Changing a nanobody against an Aquimarina DUF1801 protein

The target was the DUF1801 domain-containing protein from Aquimarina.

Target sequence: MNPVETYIFEQSENKQQILTFFHDLFVNQYGLTANIKWKIPTYYGKTWVTYLNPDKKKDGIHVCFVRGNELSEKHSILKAEGRKMVKSMYVDSLDKIPYEQFIDCIKEAITLDKTVKYKAPNSKK

Starting nanobody, numbered sequentially along the chain: QVQLVESGGGLVQAGGSLRLSCAASGFETEPILRAWYRQAPGKEREWVAAIWKTGSMKKYADSVKGRFTISRDNAKNTVYLQMNSLKPEDTAVYYCYVLNFGSYWGQGTQVTVSA

Folding the sequences together gives this model.
Amino acid sequence: MNPVETYIFEQSENKQQILTFFHDLFVNQYGLTANIKWKIPTYYGKTWVTYLNPDKKKDGIHVCFVRGNELSEKHSILKAEGRKMVKSMYVDSLDKIPYEQFIDCIKEAITLDKTVKYKAPNSKK
Amino acid sequence: QVQLVESGGGLVQAGGSLRLSCAASGFETEPILRAWYRQAPGKEREWVAAIWKTGSMKKYADSVKGRFTISRDNAKNTVYLQMNSLKPEDTAVYYCYVLNFGSYWGQGTQVTVSA
Repeated sequence: MNPVETYIFEQSENKQQILTFFHDLFVNQYGLTANIKWKIPTYYGKTWVTYLNPDKKKDGIHVCFVRGNELSEKHSILKAEGRKMVKSMYVDSLDKIPYEQFIDCIKEAITLDKTVKYKAPNSKK
Repeated sequence: QVQLVESGGGLVQAGGSLRLSCAASGFETEPILRAWYRQAPGKEREWVAAIWKTGSMKKYADSVKGRFTISRDNAKNTVYLQMNSLKPEDTAVYYCYVLNFGSYWGQGTQVTVSA
């Protein structure tokens, strides 16, 4: 069992369902490379694209885009919540996900990764 | 290219049943999600039922729970919606939605439930 699968297995049943769905989507449909960094699942194209952050108190997952500030403003499902770069969507049930809107977000994020050089404040990636 | 072909809609009296089918072609792998949505005149499109590839999990909107059943036949790449105990409030255009390397919608099939 790879490290991400082990991580997912250790979560609550509800979080496992959500994490497994996004892992399959990111890896098997969009070809992102999965890793565990900072004790959470992280997903890479040329650089870091997205990560899945289980909420510490609620039974749900924050689906986060590293370069959220560089995505189109039309993606209203993504919230900055005071963060400079990252935007995220909180998910506590698979039936509540706005799938078409989310697919637009991930497609744009992957295109951004492939075509626009990452401008990190301290250039770590 | 992906094609979704919906069938099974029609006119039915309250209390009756209909079975919707959505046959998919052009997919190389099993869809990660198959779902039914509906849209009544003057209303926003609403989720009705879904079946996920992972664990074959099924979920239903509260308004249809116990009356509708989603199922799939992977050999035929088809998802079904069995609709029992139909009510006039179920009158809508029903849309098949498939998530598999993108979002795909069927053209819709009309369901009309008369009193």

Every structure and binding outcome described here came from computation, and none was measured in an experiment.

Round 1 made three changes in the binder's CDR3: Y to F at position 97, L to F at position 99 and N to S at position 100. Prediction placed the variant far below the starting design, which remained the template. Originally Y97 had rested against target Y99, L99 against target F21, Y99 and I103, and N100 had hydrogen bonded to target Q29. The variant had no reliable pose, and this round alone could not apportion the blame.

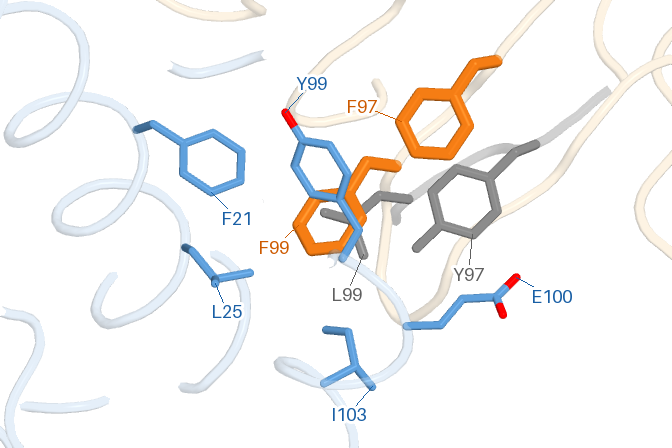
L to F at position 99 and Y to F at position 97 near target F21, Y99 and I103, with old side chains gray, new ones orange and target residues blue. In every panel, a dashed line is a polar contact in that particular model; the description keeps to bonds found in a majority of the models.

Round 2 changed F to Y at position 101 in CDR3, and predicted binding suffered. F101 had leaned on target Q29 and made a backbone hydrogen bond to it. Y101 bonded to target Y30 instead and lay against Y30 and K107, while binder T29 gained a hydrogen bond to Q29. The new contacts did not explain the decline.

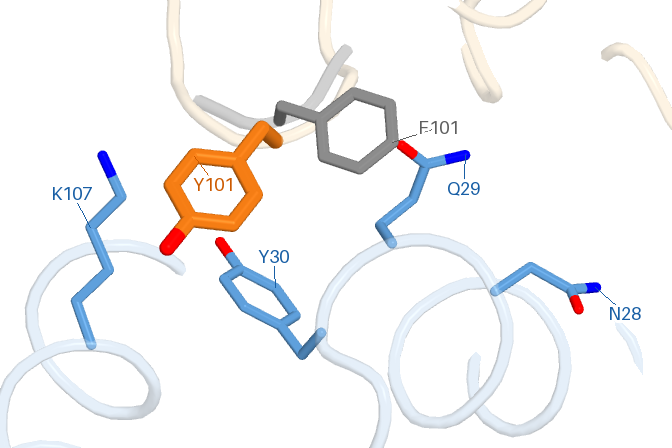
F to Y at position 101, with target Q29, Y30 and K107.

In round 3, F to A at position 101 seemed to leave predicted affinity higher. The ring's packing on target Q29 was gone, but the binder backbone now hydrogen bonded to both Q29 and Y30. A small side chain probably let the loop settle against this helix. The variant became the template.

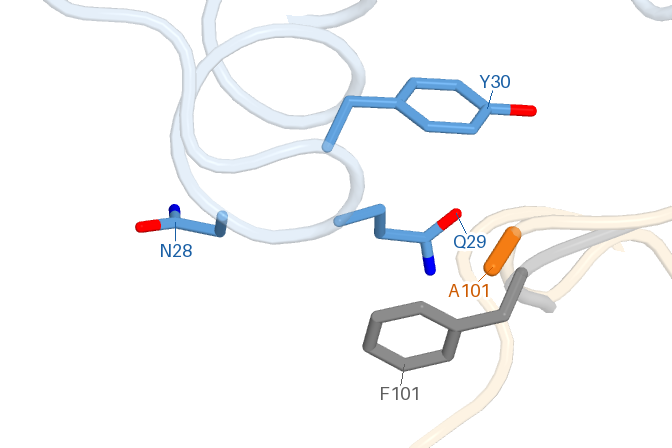
F to A at position 101, with target N28, Q29 and Y30.

With W to Y at position 52 in CDR2, round 4's modelled grip was about as tight as before. W52 had contacted target F21, L94 and D95 and hydrogen bonded to Y99. Tyrosine kept all but D95 and added a hydrogen bond to the L94 backbone. That gain may have offset losses nearby, where binder M57 left L94 and binder K59 lost its bonds to target S93 and D95. The template kept W52.

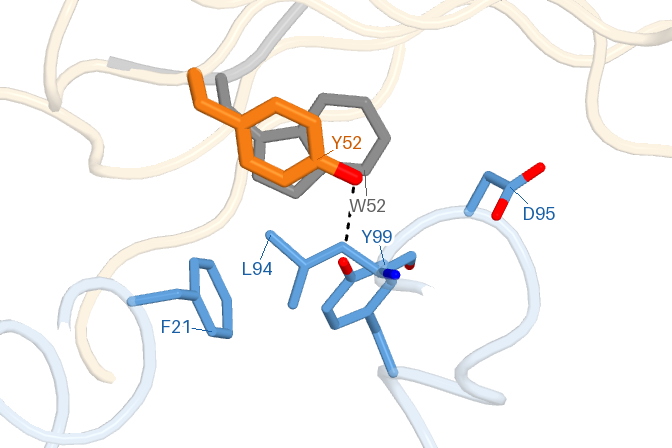
W to Y at position 52, with target F21, L94, D95 and Y99.

Round 5 tried W to N at position 52, which was expected to compromise binding severely. No dependable pose emerged. Asparagine can hydrogen bond, but it presumably lacked the broad ring needed to cover target F21 and L94.

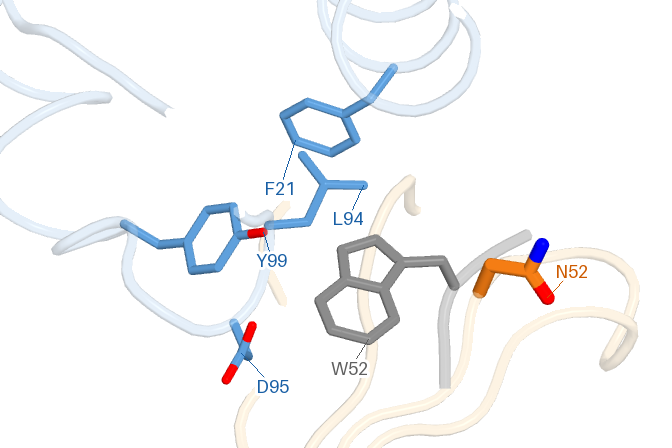
W to N at position 52, laid onto the earlier pose beside target F21, L94 and Y99.

Round 6 made L to F at position 99 alone, and prediction put it far below the template. Leucine had fitted among target F21, Y99 and I103, whereas this variant could not be placed with confidence. The hydrophobic patch may have had no room for a rigid ring, which could also account for round 1.

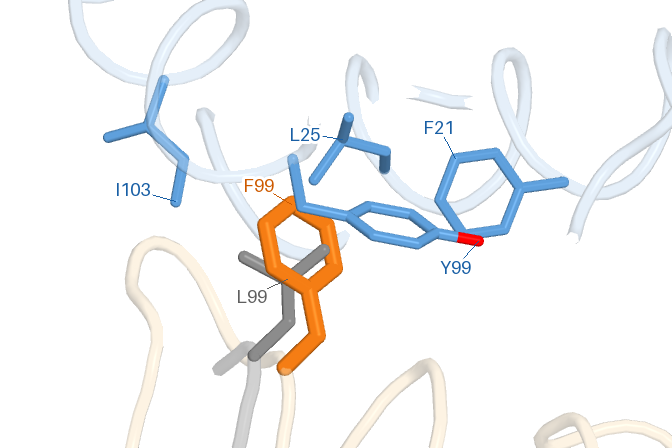
L to F at position 99, with target F21, L25, Y99 and I103.

In round 7, with T to K at position 54 in CDR2, computed binding suffered. Threonine had sat against target T20, while lysine lay against target E13 and Q17 in a different binder pose. The long, charged side chain may have fitted the original site poorly.

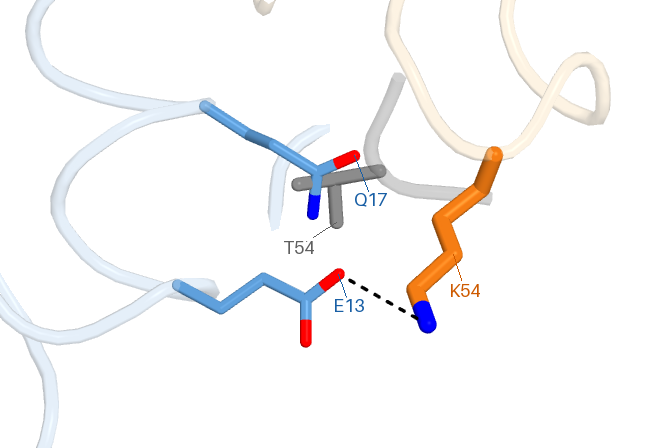
T to K at position 54 near target E13 and Q17, with the old binder laid onto the new pose.

Round 8's change, S to P at position 103 in CDR3, appeared to leave predicted affinity much lower. Serine had contacted target E100, and the variant found no convincing pose. Proline restricts the backbone and removes its amide hydrogen, so it may have distorted the loop.

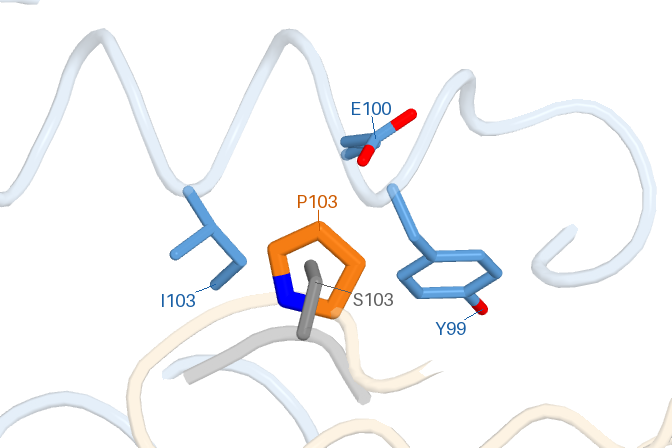
S to P at position 103, laid onto the earlier pose beside target Y99, E100 and I103.

Round 9 changed W to S at position 52, and the modelled grip was far looser. The binder took another pose, with serine against target M1 and F9 in place of the tryptophan's site around F21 and L94. Again, a small polar residue seemed unable to replace the ring.

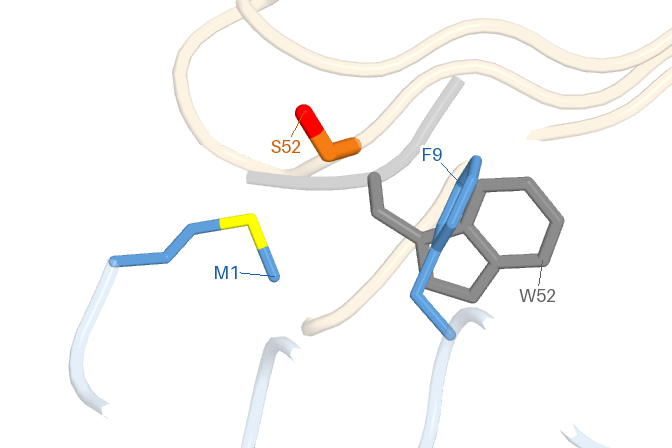
W to S at position 52 near target M1 and F9, with the old binder laid onto the new pose.

In round 10, N to L at position 100 was predicted to compromise binding badly. Asparagine's hydrogen bond to target Q29 disappeared, and leucine only grazed L25 and Q29. A polar contact had apparently been given up for almost no hydrophobic packing.

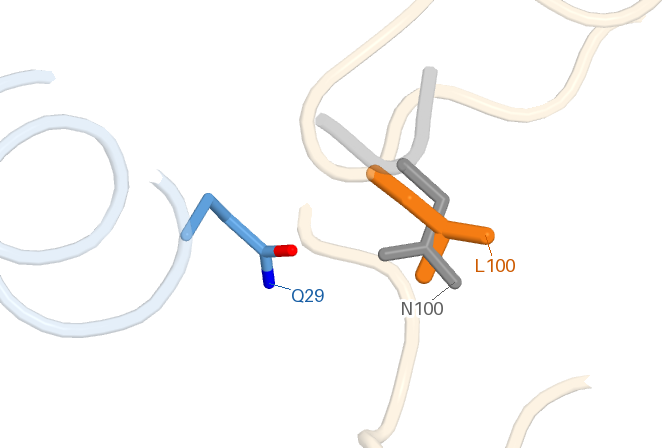
N to L at position 100, with target Q29.

Round 11 introduced A to P at position 101, which computation placed far below the template. Alanine's backbone had bonded to target Q29 and Y30, but the proline variant had no trustworthy pose. The position probably needed an available amide hydrogen, or a backbone shape that proline could not adopt.

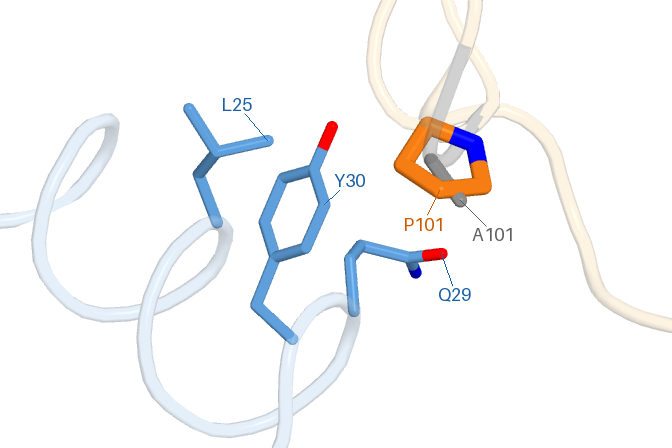
A to P at position 101, with target L25, Q29 and Y30.

Round 12 changed I to V at position 32 in CDR1, and predicted binding improved. Isoleucine had touched target F21, D24, L25 and Q29, whereas valine, one carbon smaller, kept F21 and Q29. Binder K53 gained packing against D24, although A101 lost its backbone bond to Q29. Trimming the side chain may have let its neighbours seat better. V32 joined A101 in the template.

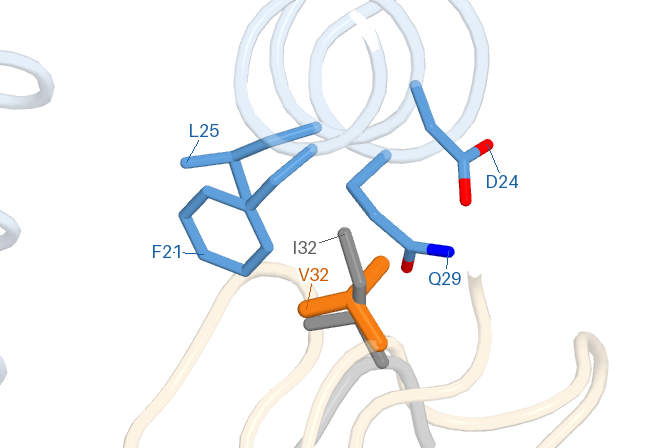
I to V at position 32, with target F21, D24, L25 and Q29.

In round 13, K to E at position 53 in CDR2 seemed to leave computed affinity far lower. Lysine had packed against target D24 and formed a salt bridge with it, while glutamate held no lasting contact. Reversing the charge likely turned attraction into repulsion.

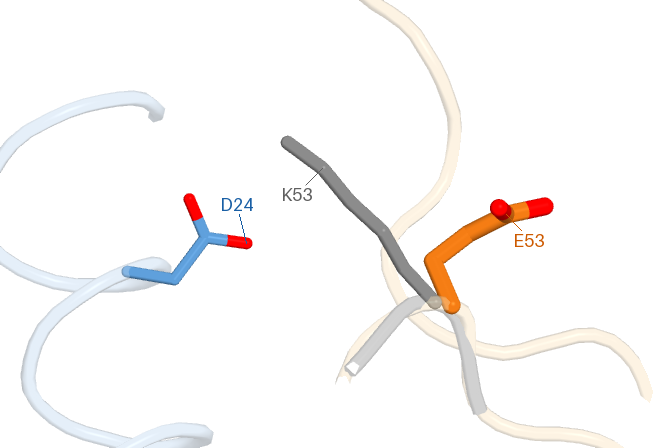
K to E at position 53, with target D24.

With V to K at position 32, round 14's predicted grip was much looser. Valine's contacts with target F21 and Q29 gave way to an uncertain pose. Burying a long, charged side chain beside F21 was probably costly.

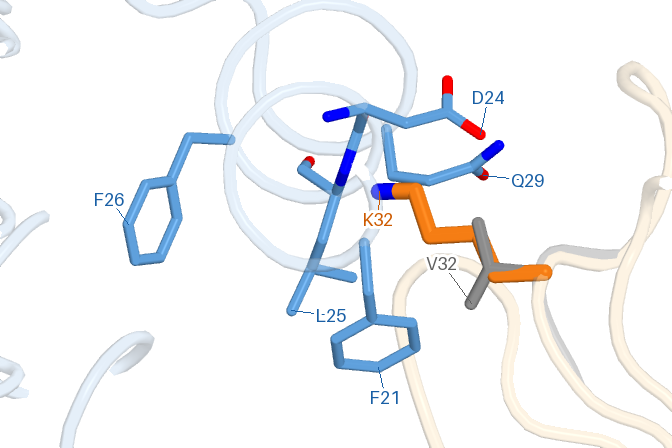
V to K at position 32, laid onto the earlier pose beside target F21, D24, L25 and Q29.

Round 15 tried W to T at position 52, which was expected to weaken binding greatly. Of tryptophan's partners, threonine merely brushed target L94, and the pose shifted. Binder V32 picked up target D24, but K53 lost its packing there, T54 left target T20, and K59 lost its hydrogen bond to target S93. The aromatic ring seemed to help position the rest of CDR2.

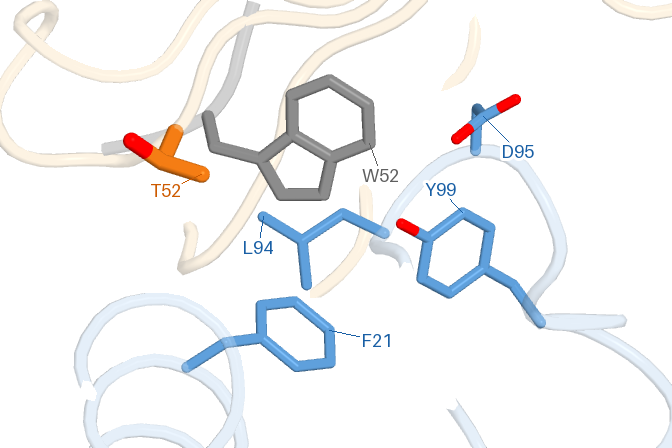
W to T at position 52, with target F21, L94, D95 and Y99.

Round 16 combined L to T at position 33 in CDR1, Y to F at position 97 and N to S at position 100. Prediction placed it about level with the template, and the changes were not kept. Positions 33 and 97 still rested on target Y99. N100 had by now been packing against target Q29, whereas serine only skimmed L25, Q29, Y30 and I103. New backbone hydrogen bonds from binder E30 and A101 to Q29 may have compensated.

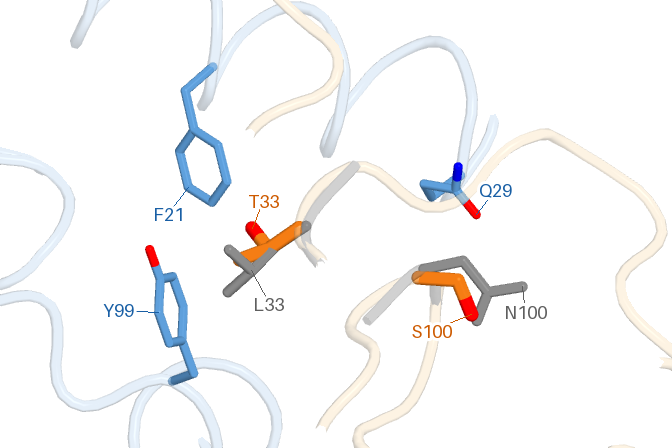
N to S at position 100 and L to T at position 33, with target F21, Q29 and Y99.

In round 17, with V to F at position 32, modelled binding suffered heavily. Phenylalanine kept target Q29 and reached D24 and L25, but lost F21. Binder T29 also lost its hydrogen bond to Q29, K53 its packing on D24, and A101 its packing on target Y30. The bulky ring probably pushed its neighbours away from the helix.

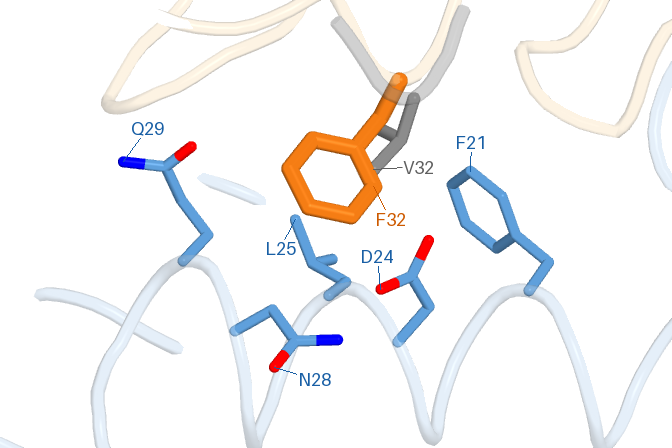
V to F at position 32, with target F21, D24, L25 and Q29.

Round 18 combined G to L at position 55 and M to L at position 57, both in CDR2, with G to D at position 102 in CDR3. Together they appeared to leave predicted affinity higher, and all were kept. L55 lightly touched target Q17, where glycine had made no stable contact, and position 57 moved from target L94 to Q17. D102 turned a glancing contact with target K107 into a salt bridge. That charge pair was a plausible contributor, but no change was tested alone.

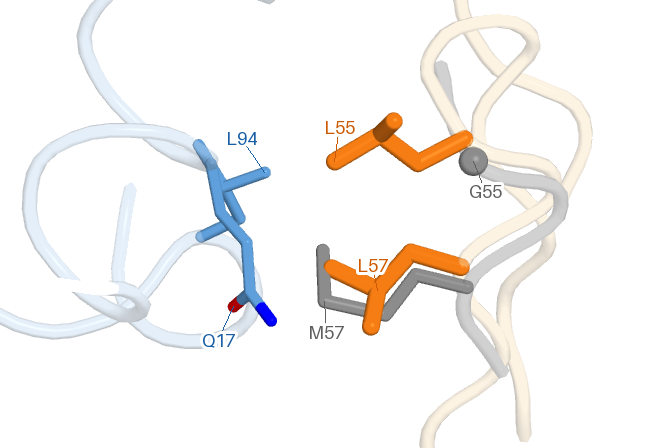
M to L at position 57 and G to L at position 55, with target Q17 and L94.

The best design thus carried V32, L55, L57, A101 and D102. It was predicted to bind far better than the start, with a confidently modelled interface.

Final sequence: QVQLVESGGGLVQAGGSLRLSCAASGFETEPVLRAWYRQAPGKEREWVAAIWKTLSLKKYADSVKGRFTISRDNAKNTVYLQMNSLKPEDTAVYYCYVLNADSYWGQGTQVTVSA

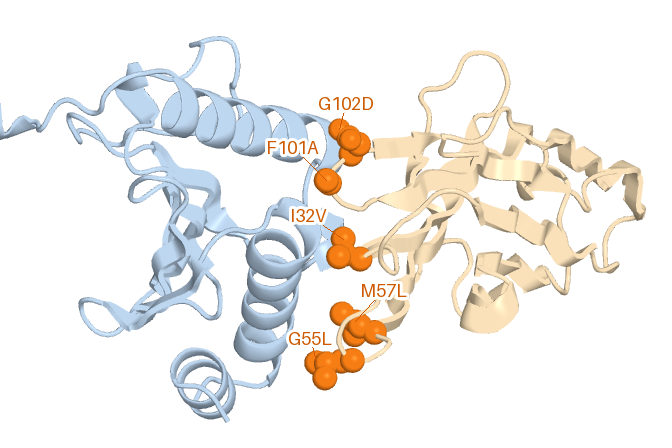
The final complex, with the target pale blue, the binder pale orange and side chains that differ from the start as orange spheres.

Overall, the predictions favored a binder that covered the target's hydrophobic patch of F21, L94, Y99 and I103 with side chains of well-matched size. That meant an aromatic W or Y at binder position 52, a compact valine at 32 and leucine at 99, with positions 33 and 97 resting on target Y99. Around this core they favored complementary charges, with binder K53 facing target D24, K59 facing D95 and, less certainly, D102 facing K107. Beside target Q29 and Y30, they preferred a small polar residue at binder position 100 and alanine at 101, its backbone free to hydrogen bond. They disfavored small polar residues at 52, phenylalanine at 32 or 99, lysine at 32 or 54, glutamate at 53, leucine at 100, aromatic rings at 101, and proline at 101 or 103.